Engineer: What surface does this nanobody cover?

Analyst: A largely helical face of the bacterial small ribosomal subunit protein bS20, where basic side chains mix with hydrophobic ones. All structures and outcomes here are computed predictions, not assay results.

Engineer: The target sequence is: MANIKQQIKRNKTNEKARKRNASKKSAFRTAIKKVKLAVAANDLANAELLLKEAFRLIDKSVSDGVQHQNTAARRKSQLSTLVNTLK

The starting nanobody, our first template, is: EVQLVESGGGVVQPGGSLRLSCAASGFISSFSLMYWYRQAAGIERELIASITKSGRTNYVDSVKGRFTISRDNSENTMYLQMNSLRAEDTGLYYCAADELSVRSGELIEYWGQGTLVTVSS

The two are predicted to dock like this:
Amino acid sequence: MANIKQQIKRNKTNEKARKRNASKKSAFRTAIKKVKLAVAANDLANAELLLKEAFRLIDKSVSDGVQHQNTAARRKSQLSTLVNTLK
Amino acid sequence: EVQLVESGGGVVQPGGSLRLSCAASGFISSFSLMYWYRQAAGIERELIASITKSGRTNYVDSVKGRFTISRDNSENTMYLQMNSLRAEDTGLYYCAADELSVRSGELIEYWGQGTLVTVSS
Repeated sequence: MANIKQQIKRNKTNEKARKRNASKKSAFRTAIKKVKLAVAANDLANAELLLKEAFRLIDKSVSDGVQHQNTAARRKSQLSTLVNTLK
Repeated sequence: EVQLVESGGGVVQPGGSLRLSCAASGFISSFSLMYWYRQAAGIERELIASITKSGRTNYVDSVKGRFTISRDNSENTMYLQMNSLRAEDTGLYYCAADELSVRSGELIEYWGQGTLVTVSS
């Protein structure tokens, strides 16, 4: 009886953690997509603005434990290179 | 579904040249952005060159002046001309492309399987 209740509680907590992590990943992934769309539209001013927001969210994702620091640094470098295509 | 296929890799001496091709099964004129990436052994894949639909280009510092990205809609092919090759240019070279889907409004990302470039004496 107690093990069943503990298992149900643990499954509910794990599901909430998965949904929270998916939401956090969606935030920086959406910001990356917005930068790419602005570059595709040849909109330098918007691309640079969105790049700053993407950097903020990518850094937040490392602080939140959703993304490793090395992966985040690579993503920021790749986005910066992409925006520089417009310059 | 669009497929990208790289070709032109091979073994070359330092200081030599290679021209990589990325052939698409769809029209490359539909791609808003196209890229070349490379991956050396033990290192994550890195962006080295990009080209927009309008033909604007950018490169990472390590290849500037040596590599040239281009696209030719009539041949439905993107190219990477690599000159003055160095040992550190050795790696697996991938082409990639982004297409803005009219149906979903999302960017669809396509990748090739890679072509190997080896620069050795």

How does the binder swap L107Y, in CDR3, change affinity?

Analyst: It probably lowers it. Neither template nor mutant is placed reliably on the target, so contacts cannot say why.

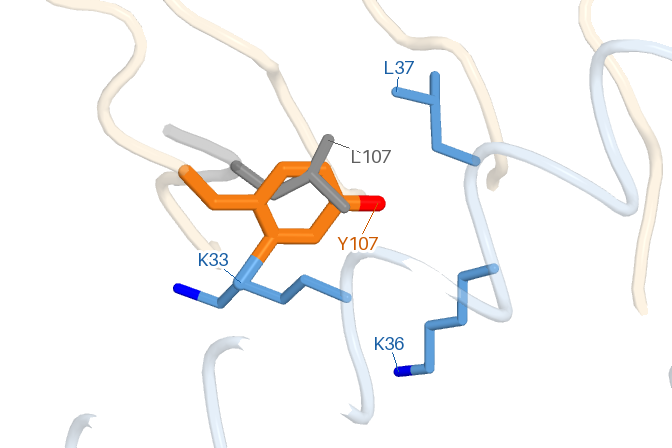
L107Y with target K33, K36 and L37, showing the old side chain gray, the new one orange and target residues blue. Throughout, dashed lines are the polar contacts of just the one model drawn; the text counts only contacts that most of the models share.

Engineer: Does Y35R, in CDR1, weaken the interaction?

Analyst: Yes, it is predicted to. An aromatic ring gives way to a positive charge, but neither version has a dependable pose to interpret.

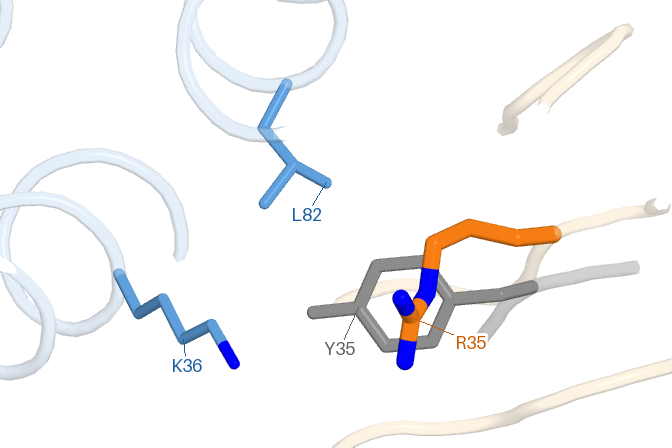
Y35R with target K36 and L82.

Engineer: How does a mutant with S32N and L33W in CDR1, plus N58L in CDR2, fare against the template?

Analyst: It is expected to fare worse. Placement stays uncertain, and the three effects cannot be separated.

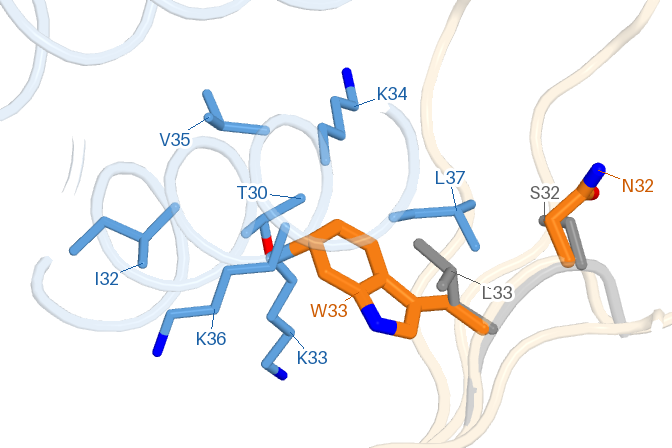
L33W and S32N with target T30 and I32 through L37.

Engineer: Does L107R leave binding intact?

Analyst: No, it impairs predicted binding. Arginine, like tyrosine, does worse than leucine, perhaps reflecting a preference for aliphatic character, though no reliable contacts explain it.

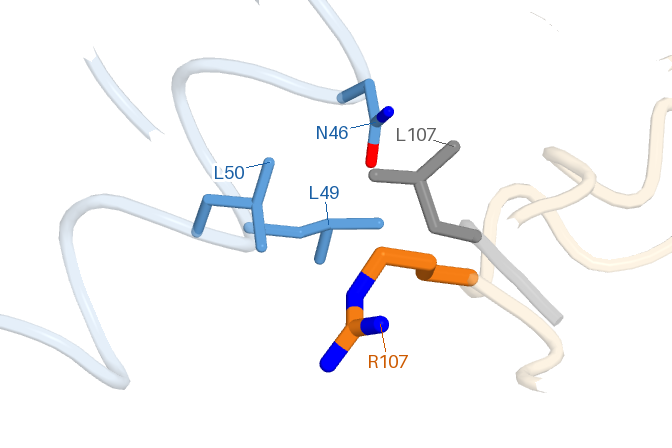
L107R with target N46, L49 and L50.

Engineer: Do Y35T and the CDR2 swap S50T make the binder stick better?

Analyst: Yes, modelled binding improves greatly, and this mutant becomes the template. A credible pose emerges, with binder T50 against target L82 and T85, while binder T35 makes no consistent contact. The added methyl at 50 may suit that nonpolar patch, or removing the tyrosine may make room. Neither swap can take sole credit.

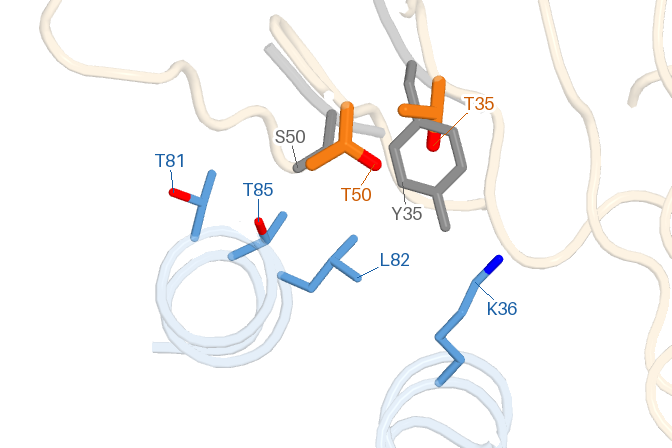
S50T and Y35T with target K36, T81, L82 and T85.

Engineer: What does N58F do to affinity?

Analyst: It probably lowers it sharply. Binder N58 hydrogen-bonds to the backbone of target T81 and rests against T81 and T85. Phenylalanine's bulky ring cannot form that bond, which may be why the mutant has no settled pose.

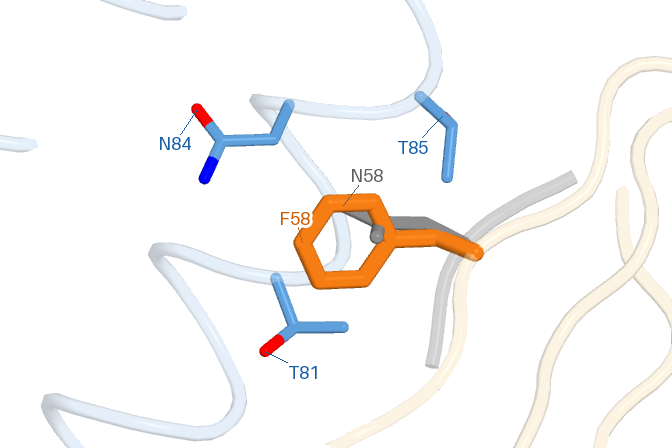
N58F with target T81, N84 and T85.

Engineer: Does R56Y, in CDR2, weaken the interaction?

Analyst: Yes, severely, in the prediction. Binder R56 lies against target T85 and L86 and hydrogen-bonds to the backbone of L86 and K87. Tyrosine only grazes target N42 and T85, and binder L33 and L100 lose their packing against target V39 and A41, respectively. Arginine's reach and hydrogen-bond donors plausibly suit the exposed carbonyls at a helix end.

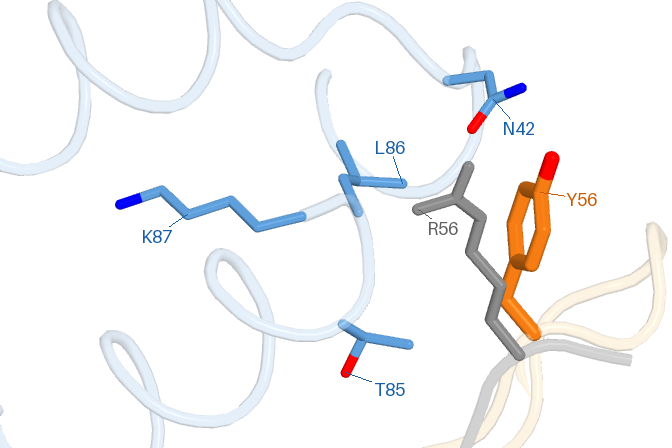
R56Y with target N42, T85, L86 and K87.

Engineer: How do S32D, T50S and the CDR3 swap E109D fare together?

Analyst: Far worse, as modelled. In the template, binder S32 hydrogen-bonds to the backbone of target A40, binder T50 meets target L82 and T85, and binder E109 forms a salt bridge with target K36. The mutant cannot be placed reliably. The new charge, missing methyl or shorter acid could each contribute.

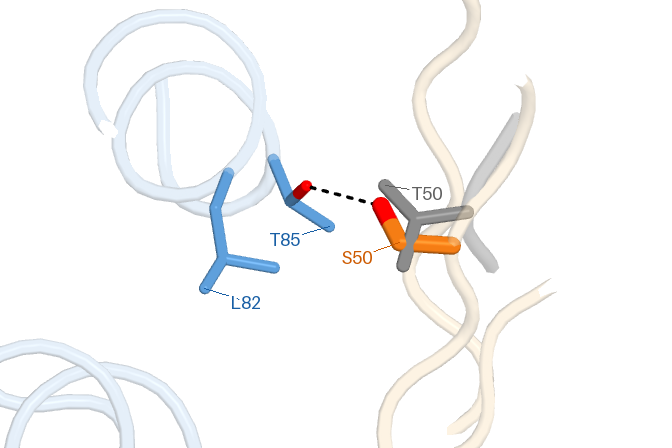
T50S with target L82 and T85.

Engineer: Does S32N alone leave binding intact?

Analyst: Yes, predicted binding improves, so it joins the template. Serine and asparagine both touch target A40 and hydrogen-bond to its backbone, leaving the gain unexplained. This swap also appears in the earlier unfavorable triple, so a losing combination need not condemn each member.

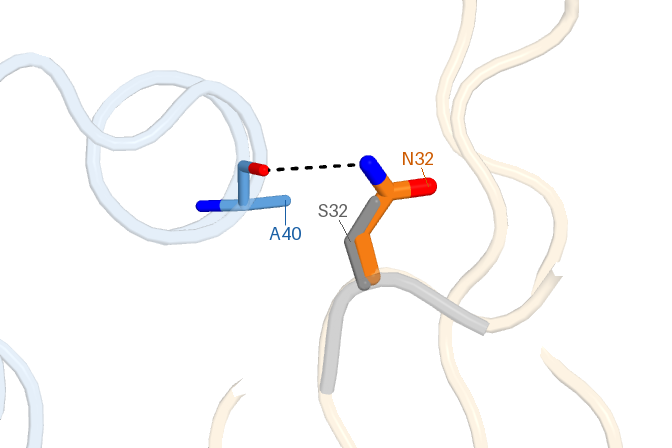
S32N with target A40.

Engineer: Does N58S make the binder stick better?

Analyst: No, computed binding gets worse. Serine keeps the hydrogen bond to target T81 and the packing against T81 and T85, and even adds target N84, so the contacts don't account for the decline.

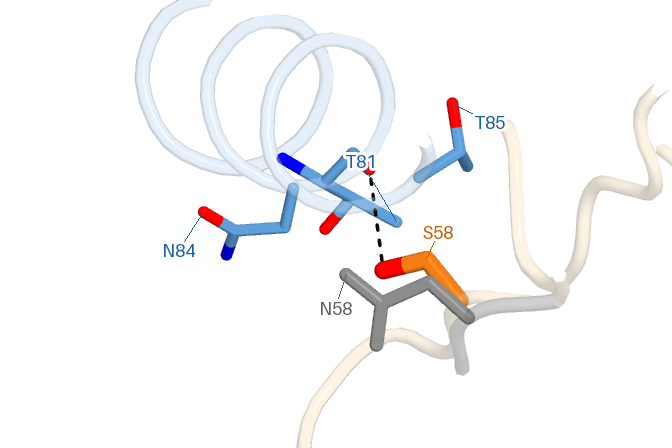
N58S with target T81, N84 and T85.

Engineer: How does F31L, in CDR1, change affinity?

Analyst: It probably leaves it about unchanged. Neither residue consistently touches the target, which may explain the tolerance. The template keeps F31.

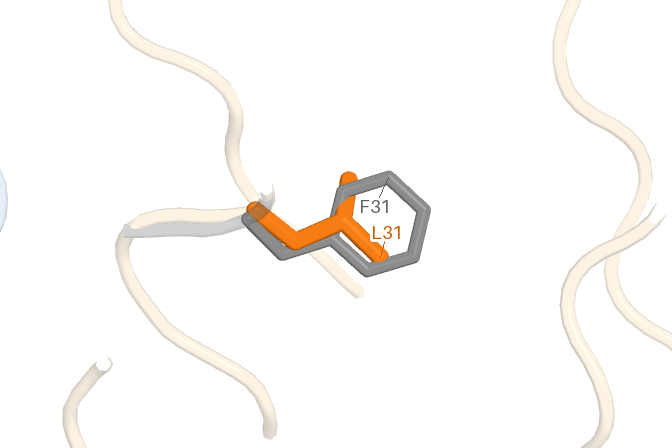
F31L, with no target residue near enough to draw.

Engineer: Does G105I, in CDR3, weaken the interaction?

Analyst: Yes, a large loss is predicted. Binder G105 only brushes target L37, yet the mutant has no clear placement. The loop may need glycine's flexibility or lack room for a branched side chain.

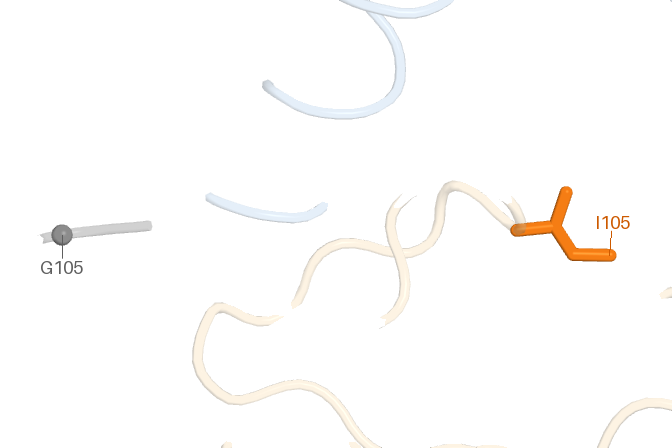
G105I, with no target residue within drawing distance.

Engineer: How does the mutant carrying N32Q, T50S and the CDR3 swap L100I compare?

Analyst: It is predicted to fare far worse, and its pose becomes uncertain. The swaps alter three contact points: binder N32 on target A40, binder T50 on target L82 and T85, and binder L100 on target L37 and A41. Both mutants containing T50S do badly, which suggests the methyl matters, but neither isolates it.

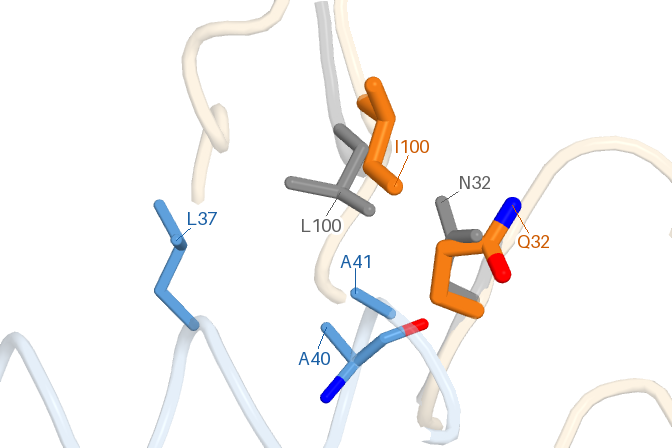
L100I and N32Q with target L37, A40 and A41.

Engineer: Do E99D, V102D and I108Y, all in CDR3, leave binding intact?

Analyst: Yes, and modelled binding improves, so all three enter the template. None of the old residues holds a steady contact. Among the new ones only D102 does, through a backbone hydrogen bond with target K33. The pose also shifts: binder L33 moves from target V39 to L82, binder Y37 meets target Q78, and binder T52 gains target A40 as binder N32 loses it. Extra negative charge may suit this basic surface, but the credit belongs to the group.

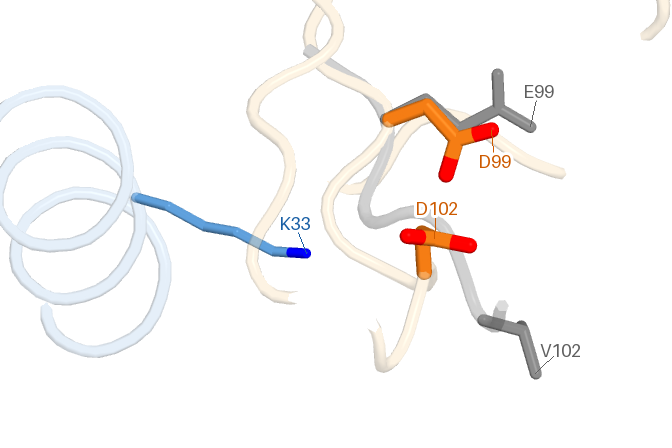
V102D and E99D with target K33.

Engineer: Does D98K, in CDR3, make the binder stick better?

Analyst: No, expected binding is much worse. Binder D98 sits against target K36 in a salt bridge, and the mutant has no trustworthy pose. Reversing the charge likely turns attraction into repulsion.

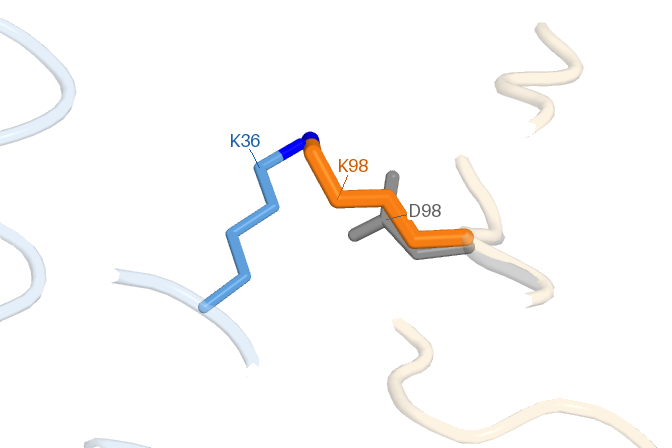
D98K with target K36.

Engineer: How do R56T and Y59F in CDR2, together with D102N, change affinity?

Analyst: They probably lower it greatly. Binder T56 still touches target N42 but lacks arginine's hydrogen bonds to the backbone of target V39 and A40. Binder position 102 trades its bond to target K33 for a glancing contact with K36, while position 59 skims target T85 either way.

The pose shifts too. Binder Y37, L100 and G105 lose target Q78, K33 and T30, respectively, while binder N58, S104 and G105 gain target L86, R29 and R75. Those gains apparently fail to compensate, though no single swap can be blamed.

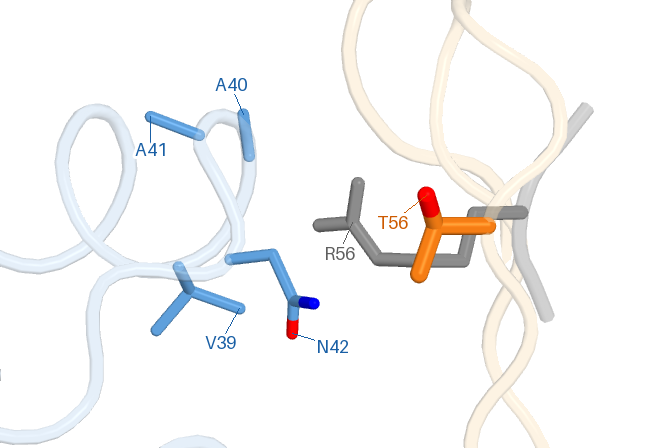
R56T with target V39, A40, A41 and N42.

Engineer: Which design comes out best overall?

Analyst: The template carrying S32N, Y35T, S50T, E99D, V102D and I108Y. Its predicted binding is far better than the starting design's, with moderate confidence in the interface.

Its sequence is: EVQLVESGGGVVQPGGSLRLSCAASGFISSFNLMTWYRQAAGIERELIATITKSGRTNYVDSVKGRFTISRDNSENTMYLQMNSLRAEDTGLYYCAADDLSDRSGELYEYWGQGTLVTVSS

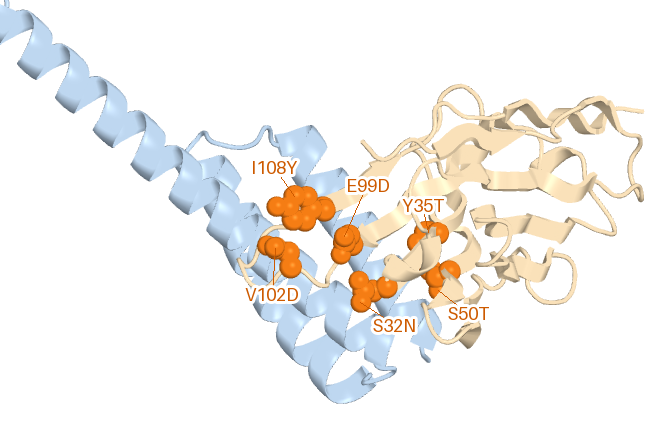
The final complex, with the target pale blue, the binder pale orange and side chains that differ from the start as orange spheres.

Engineer: What does this target want from a binder?

Analyst: The predictions favor acids facing its basic residues: binder D98 at target K36, binder E109 at target K36 and R75, and the binder's framework E44 at target R74.

They also favor leucines along the helices. Binder L100 and L107 together cover target R29, I32, K33, K36 and L37, while binder L33 and L47 meet target L82. Backbone hydrogen bonds link CDR3 to target T30 and K33. In CDR2, the preference is for arginine at 56 to reach the target backbone, asparagine at 58 beside target T85, and threonine at 50, which comes paired with T35 in CDR1.

The swaps to avoid, on these predictions, put a positive charge at binder position 98, bulk at 105, an aromatic ring at 56 or 58, serine at 58 or, more tentatively, tyrosine or arginine at 107.